# Fitting a minibinder to the helices and strand edge of TusB

This site on TusB, a sulfurtransferase complex subunit from Gammaproteobacteria, poses a mixed chemical problem. Aromatic and aliphatic side chains lie beside a strand whose backbone offers hydrogen bonds, with charges of both signs around the rim. A partner has to cover nonpolar surface while compensating any polar groups it cuts off from water.

Target sequence: MAVLHILSNPDAAASCLASMADGDALLILGDGAFALANLVPPERSGVIAQDALDRGIALSEGVDRLSYANFVEWVVAYRSSVSWT

Starting minibinder, 65 residues: NEEFEEVRVARSPEELRSILLEALEIMRELEEEARRKGIKLPMIIVRNDNEIIIEAGNVVFRIKL

This is the structural model for those sequences.
């Protein structure tokens, strides 16, 4: 079963990526957006666009820009999640 | 001093999305307010078979599926 990994602590990004299996998704929110400068995005990656904008972080091509409505759809789509705080 | 917990029941896919959107927007506002004060308030989302729990600080949304 695919897992939604929710990254809010940029310092946990390496551990999060190392834990992801094929078919898992990465959702970046809050301070997790600071990790965008140094991560290679997995195949299914998204960031809450407003959180990146609020922190002055450029949005990369390999990461989907998510509204809150998009975020809701990601949470609904995955029956299991892990939060990286 | 304790926790504020909102318990909601989602009776349709449309209601679930509406409740989740409301919860996420509220938690975003709380995180933003905390950040302006220099306080870290990370959002935690826990999903199991019967519910989705969204937590930030001492505020909890529990959404029964």
């Amino acid at each position: 079963m695919a897992v939604l990994h929710i990254l809010s602590n940029p310092d946990a990004a390496a551990s999060c990526l190392a834990s992801m299996a094929d078919g898992d998704a990465l959702l970046i929110l809050g301070d997790g957006a600071f990790a965008l400068a140094n991560l290679v995005p997995p195949e299914r990656s998204g960031v809450i666009a407003q959180d990146a904008l609020d922190r002055g972080i450029a949005l990369s091509e390999g990461v989907d820009r998510l509204s809150y409505a998009n975020f809701v759809e990601w949470v609904v789509a995955y029956r299991s999640s892990v939060s990286w705080t | 001093n304790e926790e504020f917990e909102e318990v909601r029941v989602a009776r349709s896919p449309e209601e679930l999305r509406s409740i989740l959107l409301e919860a996420l927007e509220i938690m975003r506002e709380l995180e933003e307010e905390a950040r302006r004060k220099g306080i870290k308030l990370p959002m935690i989302i826990v999903r199991n078979d019967n519910e989705i729990i969204i937590e930030a600080g001492n505020v909890v949304f529990r959404i029964k599926l």

All structures and binding effects here are inferred by computation, not observed in experiments.

Initially, the binder's first helix lays Leu16, Leu20, Leu21 and Leu24 against the target helix that carries Tyr68, Phe71, Val72, Val75 and Val76. The binder's second strand makes backbone hydrogen bonds, through Ile45, to target Ser81 and Ser83. Each step introduces mutations into the template, meaning the best binder design so far.

## Step 1: Met43Leu+Asp49Lys

With Met43Leu+Asp49Lys, binding to the target drops, per model. In the loop before the binder's second strand, Met43 rests on target Phe71, whereas leucine meets target Leu29 instead. Binder loop position 49 only grazes target Arg79 with either charge. Losing the aromatic contact may be the cost, though the mutations are not separated. The template stays.

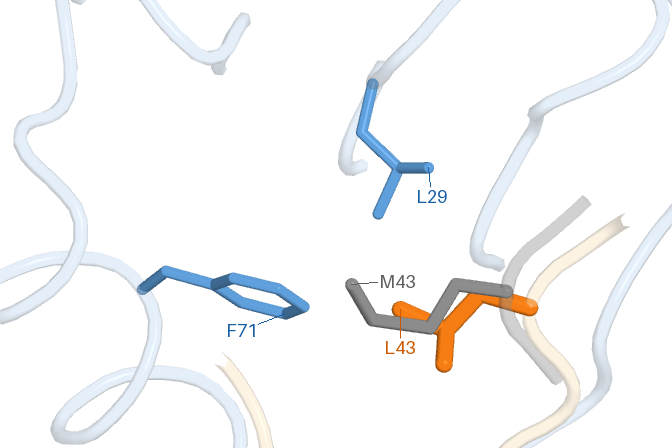
Met43Leu near target Leu29 and Phe71, with the old side chain gray, the new one orange and target residues blue. These views use one predicted model apiece and draw its polar contacts as dashes; the description keeps to bonds found in a majority of the models.

## Step 2: Glu2Leu+Pro42Ile

For the Glu2Leu+Pro42Ile variant, predicted binding deteriorates sharply. Both positions lie in binder loops: residue 2 has no lasting target contact, and residue 42 touches target Thr85 before and after. Binder Lys40 gains a salt bridge to target Asp31, but binder Met43 leaves target Phe71. Removing the rigid proline may rearrange the loop, and the pair is discarded.

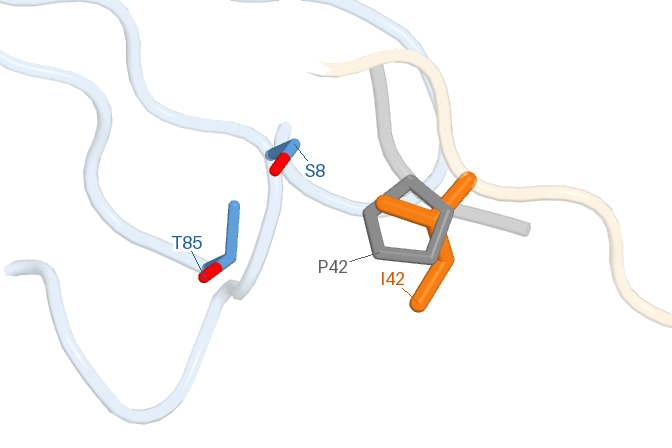
Pro42Ile with target Ser8 and Thr85.

## Step 3: Arg17Tyr+Ile45Val

Computed for Arg17Tyr+Ile45Val: weaker binding to the target. On the binder helix, tyrosine preserves the packing of Arg17 but cannot replace its salt bridge to target Glu73. On the strand, the smaller valine keeps the backbone hydrogen bonds and trades target Phe71 for Val75. Either loss could matter, and neither mutation is kept.

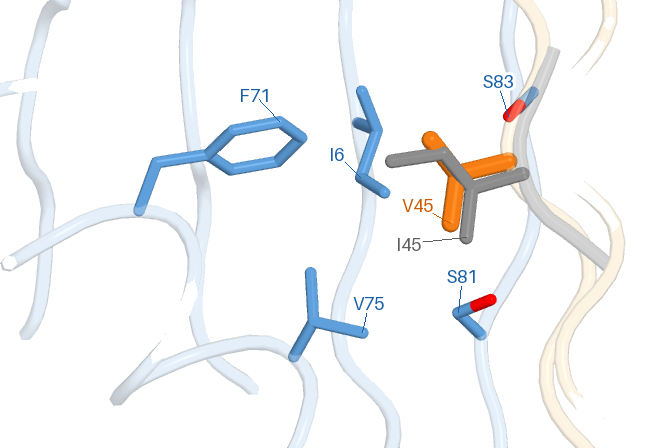
Ile45Val among target Ile6, Phe71, Val75, Ser81 and Ser83.

## Step 4: Arg35Lys+Arg47Trp

Variant Arg35Lys+Arg47Trp has greatly decreased predicted affinity relative to the template. In the template, helix residue Arg35 lies against target Arg55, and strand residue Arg47 hydrogen-bonds to the backbone of target Val75 and Tyr78. Bulky tryptophan may suit that polar spot poorly, but the variant cannot be placed reliably, so its contacts are unknown.

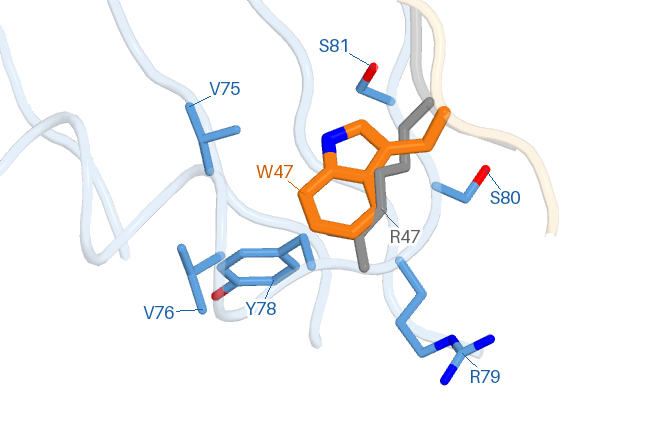
Arg47Trp laid onto the template's pose, near target Val75, Tyr78 and Arg79.

## Step 5: Arg17Gly+Leu20Ile

The Arg17Gly+Leu20Ile mutant is expected to bind far less avidly than the template, which stays. Binder Arg17 normally pairs with target Glu73, while binder Leu20 covers target Val72 and Val75. No dependable complex emerges. Glycine removes the charge, and both replacements favor helices less than the originals, which may unsettle this binding face.

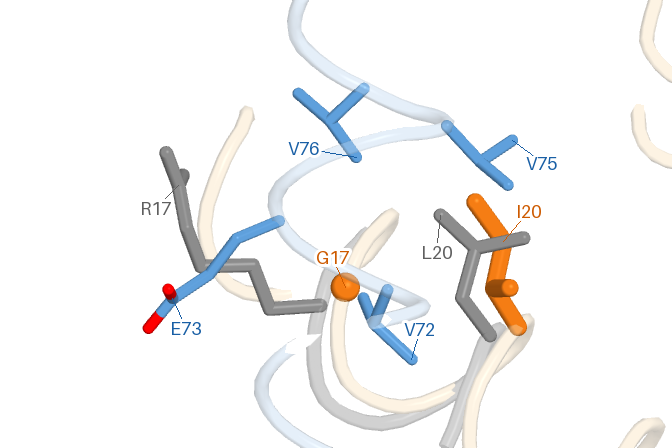
Arg17Gly+Leu20Ile opposite target Val72, Glu73, Val75 and Val76.

## Step 6: Met27Tyr+Ile45Leu

With Met27Tyr+Ile45Leu, binding to the target rises, per model. Met27 on the binder helix has no stable partner, but tyrosine reaches target Leu29. On the strand, Leu45 retains the backbone hydrogen bonds and the contact with target Ile6, while touching target Val75 in place of Phe71.

Better nonpolar coverage plausibly outweighs the loss of binder Arg28's salt bridges to target Asp51 and Asp54, although neither mutation can be credited alone. This variant becomes the template.

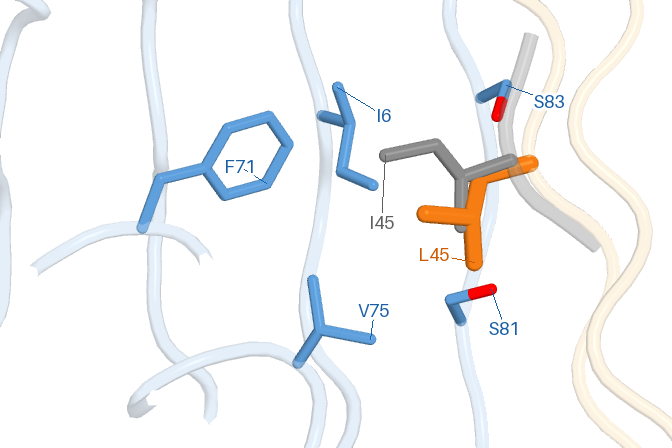
Ile45Leu among target Ile6, Phe71, Val75, Ser81 and Ser83.

## Step 7: Lys40Pro+Arg47Asn

For the Lys40Pro+Arg47Asn variant, predicted binding improves. Asparagine keeps the hydrogen bonds to the backbone of target Val75 and Tyr78 without holding a positive charge beside target Arg79. Loop residue 40 only brushes target Asp31 in either form, but nearby binder Met43 gains a backbone hydrogen bond to target Ser8.

Reduced repulsion and a loop stiffened by proline may both contribute. The template now carries this pair along with Met27Tyr+Ile45Leu.

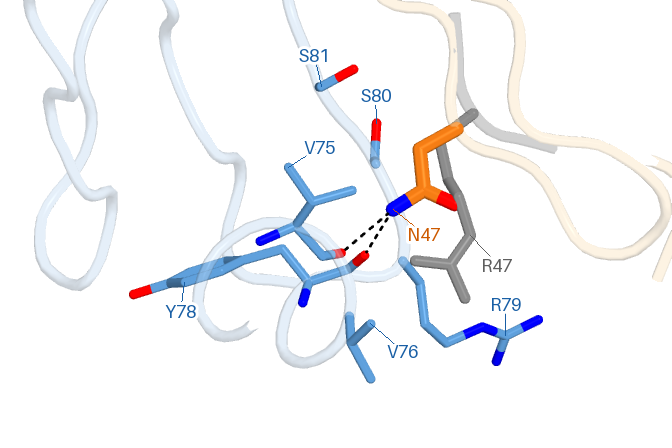
Arg47Asn beside target Val75, Tyr78 and Arg79.

## Step 8: Val46Ile+Ile52Asn

Computed for Val46Ile+Ile52Asn: much weaker binding, with no trustworthy placement on the target. In the template, these strand residues only skim target Ser81 and Val75, respectively, so direct contacts explain little. A polar asparagine at position 52 might disturb the binder's own packing. The template stands.

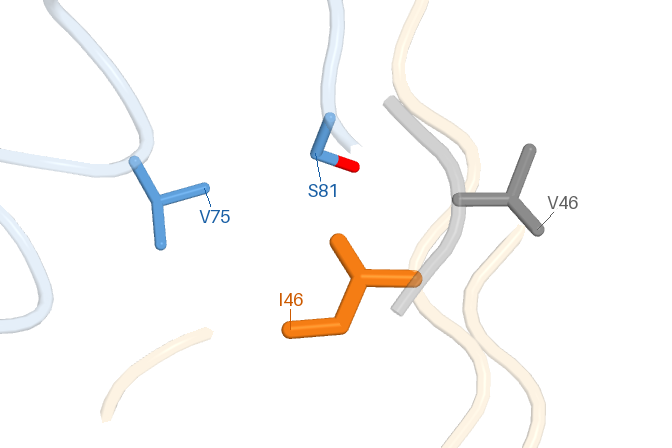
Val46Ile laid onto the template's pose, with target Val75 and Ser81.

## Step 9: Leu24Met+Arg28His

Variant Leu24Met+Arg28His has a predicted affinity roughly matching the template's. On the binder helix, methionine covers target Tyr68 and Phe71 as leucine does, and histidine takes over arginine's contact with that same Tyr68. Both replacements seem able to supply similar packing. With no clear gain, they are not carried forward.

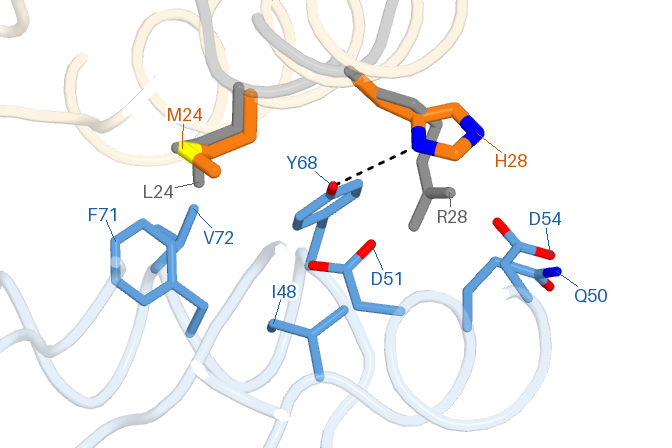
Leu24Met+Arg28His facing target Asp51, Asp54, Tyr68 and Phe71.

## Step 10: Tyr27Ala+Asn47Arg

The Tyr27Ala+Asn47Arg mutant is predicted to bind far less avidly than the template. Alanine cannot reach target Leu29, and binder Met43 loses its hold on target Leu29 and Ser8. The restored arginine keeps the bonds to target Val75 and Tyr78 and adds contacts with target Arg79, Ser80 and Ser81. These apparently fail to offset the losses, a reminder that new contacts need not make a better design.

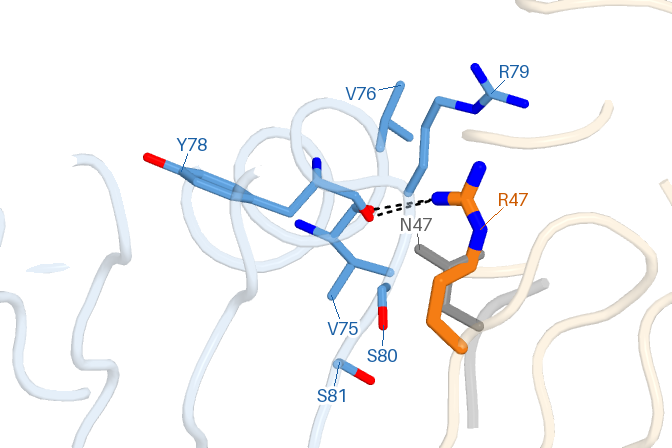
Asn47Arg with target Val75, Tyr78, Arg79, Ser80 and Ser81.

## Step 11: Leu45Ile+Asn47Arg

With Leu45Ile+Asn47Arg, binding drops steeply, per model. In the current template, Leu45 spans target Ile6, Phe71 and Val75; isoleucine, branched closer to the backbone, misses Val75. Arginine loses the hydrogen bond to that valine and again brings like charge near target Arg79. The bond from binder Met43 to target Ser8 also disappears. Binder Tyr27 is still present, so it seems unable to sustain the gains alone.

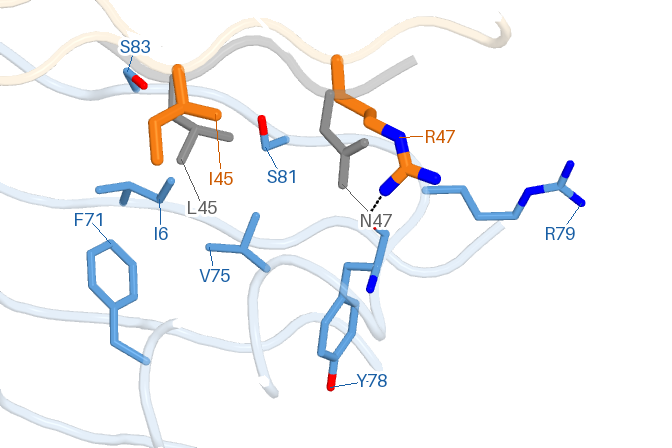
Leu45Ile+Asn47Arg with target Ile6, Phe71, Val75, Tyr78 and Arg79.

## Step 12: Leu24Lys+Leu45Lys

For the Leu24Lys+Leu45Lys variant, modelled binding deteriorates severely, and no reliable arrangement is found. The template's leucines converge on target Phe71 from helix and strand. Lysines would have to shed water to enter this nonpolar patch, a likely reason for the decline. Both leucines stay.

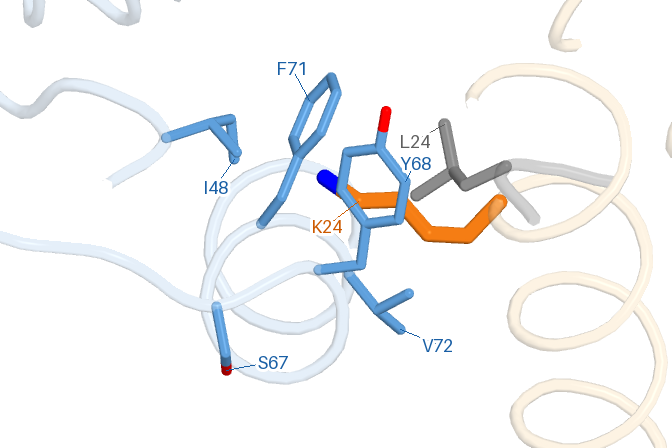
Leu24Lys laid onto the template's pose, near target Tyr68, Phe71 and Val72.

## Step 13: Pro40Lys+Leu45Gln

Computed for Pro40Lys+Leu45Gln: far weaker binding, with the new contacts uncertain. Glutamine puts an amide where leucine meets target Ile6, Phe71 and Val75, suggesting that even uncharged polarity is costly there. Restoring lysine near target Asp31 may also loosen the binder loop. The template is unchanged.

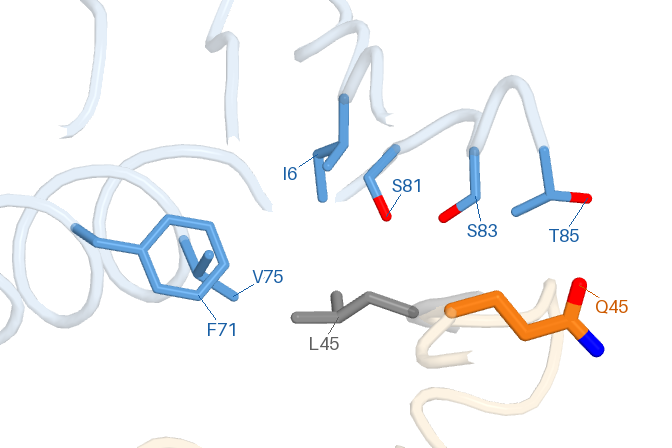
Leu45Gln among target Ile6, Phe71, Val75 and Ser83.

## Step 14: Met43Glu+Asp49Val

Variant Met43Glu+Asp49Val has much lower computed affinity than the template and no well-defined position on the target. Glutamate brings charge to where Met43 lies on target Leu29 and Phe71. Valine cannot form the salt bridge that binder Asp49 now makes with target Arg79. Either loop mutation could account for the result.

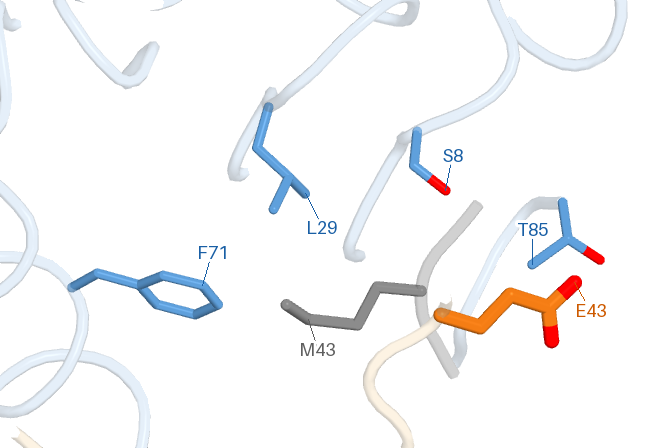
Met43Glu laid onto the template's pose, with target Ser8, Leu29, Phe71 and Thr85.

## Step 15: Leu45Ile+Asn47Gly

The Leu45Ile+Asn47Gly mutant is expected to bind much less avidly than the template, and its geometry is unresolved. Glycine removes the amide side chain facing the backbone of target Val75 and Tyr78, and it makes the strand more flexible. Isoleucine may compound this by missing target Val75, as in step 11.

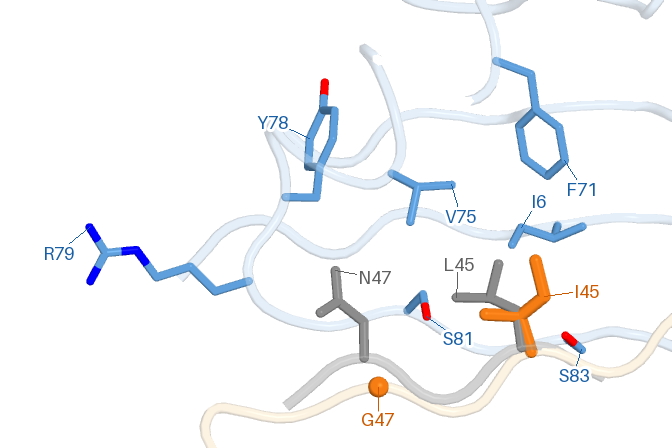
Leu45Ile+Asn47Gly with target Ile6, Phe71, Val75 and Tyr78.

## Step 16: Leu24Ala+Met43Tyr

With Leu24Ala+Met43Tyr, binding falls sharply, per model, leaving no credible complex to inspect. Both original side chains touch target Phe71. Alanine may leave a gap on the helix side, while a rigid tyrosine may not fit where the loop's flexible methionine does. Neither is retained.

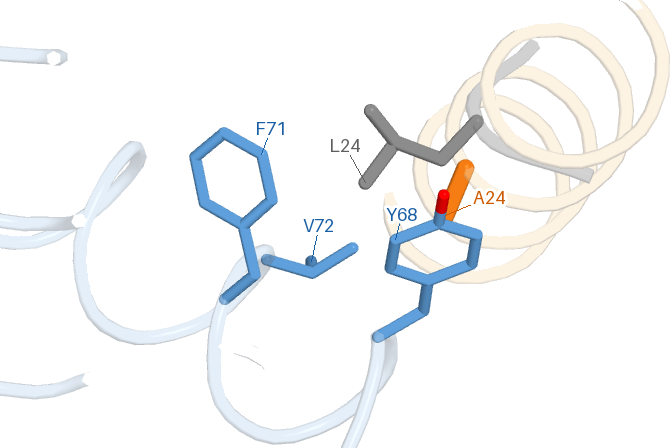
Leu24Ala laid onto the template's pose, facing target Tyr68, Phe71 and Val72.

## Step 17: Leu24Ala+Arg28Lys

For the Leu24Ala+Arg28Lys variant, predicted binding deteriorates greatly, again without a settled orientation. Lysine preserves the charge of Arg28, which leans on target Tyr68, so suspicion falls on alanine's short reach toward target Tyr68 and Phe71. That reading fits the tolerance of methionine in step 9, though alanine is never tested alone.

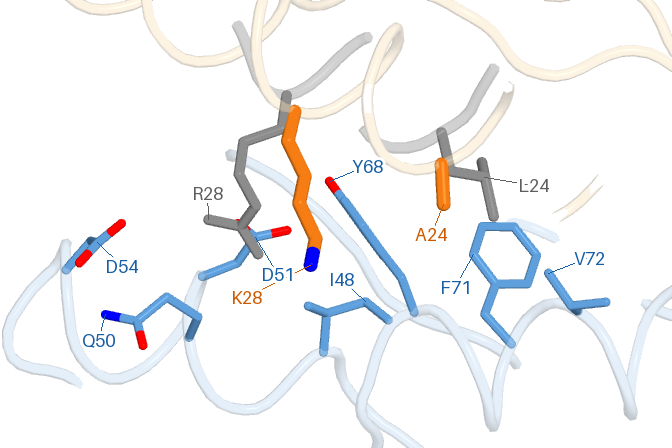
Leu24Ala+Arg28Lys laid onto the template's pose, near target Asp51, Asp54, Tyr68 and Phe71.

## Step 18: Arg17Asp+Pro42Met

Computed for Arg17Asp+Pro42Met: much weaker binding, with contacts too uncertain to read. Aspartate would turn the salt bridge with target Glu73 into a repulsion, and methionine removes the loop proline resting on target Thr85. Both are plausible liabilities, and the template stays.

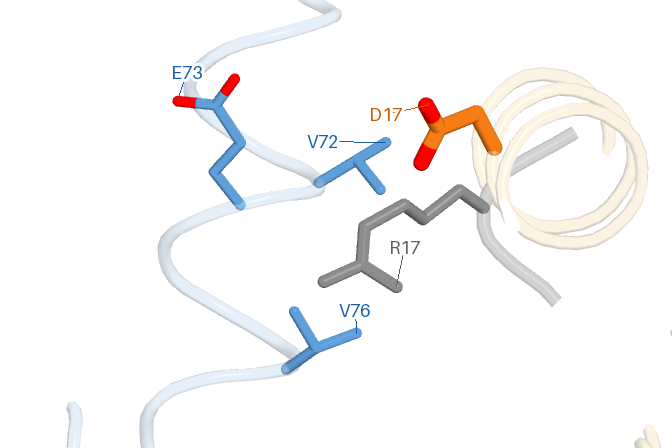
Arg17Asp opposite target Val72, Glu73 and Val76.

## Step 19: Leu21Gly+Asn47Leu

Variant Leu21Gly+Asn47Leu has strongly decreased predicted affinity relative to the template and cannot be positioned with confidence. Glycine removes the helix side chain that meets target Tyr68. Leucine resembles asparagine in size, but its side chain cannot hydrogen-bond to target Val75 and Tyr78. Either loss may be responsible.

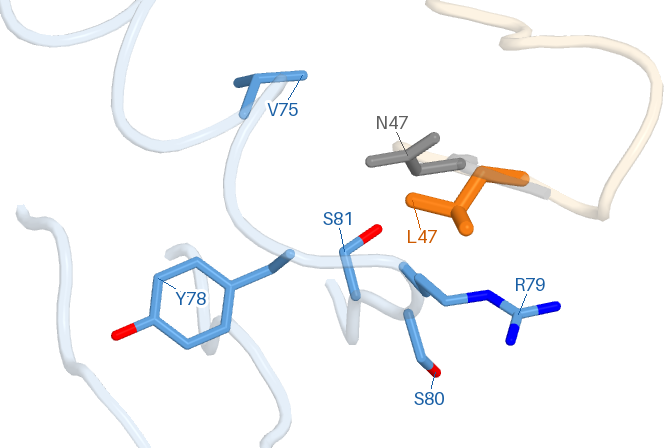
Asn47Leu laid onto the template's pose, beside target Val75, Tyr78 and Arg79.

## The design with Met27Tyr+Lys40Pro+Ile45Leu+Arg47Asn

The best design overall is the template from step 7. It is predicted to bind far better than the starting minibinder, through a confidently modelled interface.

Final sequence: NEEFEEVRVARSPEELRSILLEALEIYRELEEEARRKGIPLPMILVNNDNEIIIEAGNVVFRIKL

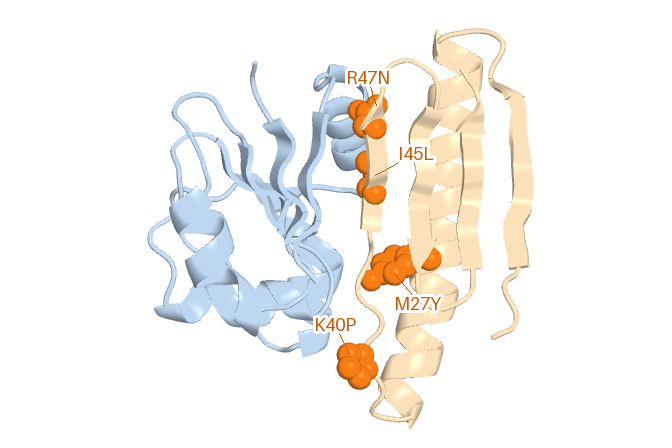
The whole final complex, with the target pale blue, the binder pale orange and side chains that differ from the start as orange spheres.

## What TusB wants from a binder

The predictions favor substantial nonpolar side chains around target Phe71: leucine or methionine at binder position 24, methionine at 43 and leucine at 45. Binder Tyr27 extends this cover to target Leu29, while binder Leu16, Leu20 and Leu21 line the target helix.

They also favor well-matched polar contacts around that core. Binder residue 45 makes backbone hydrogen bonds to target Ser81 and Ser83, and a neutral asparagine at 47 satisfies the backbone of target Val75 and Tyr78. Binder Arg17 and Asp49 complement target Glu73 and Arg79, respectively, and prolines at binder positions 40 and 42 may steady the loop.

The predictions disfavor charged or polar replacements in the nonpolar patch, alanine at binder position 24 or 27, glycine at contact positions, and loss of the positive charge at 17. At binder position 47, arginine and hydrophobic side chains fare worse than asparagine. Because mutations always come in pairs here, each single-position preference remains an inference.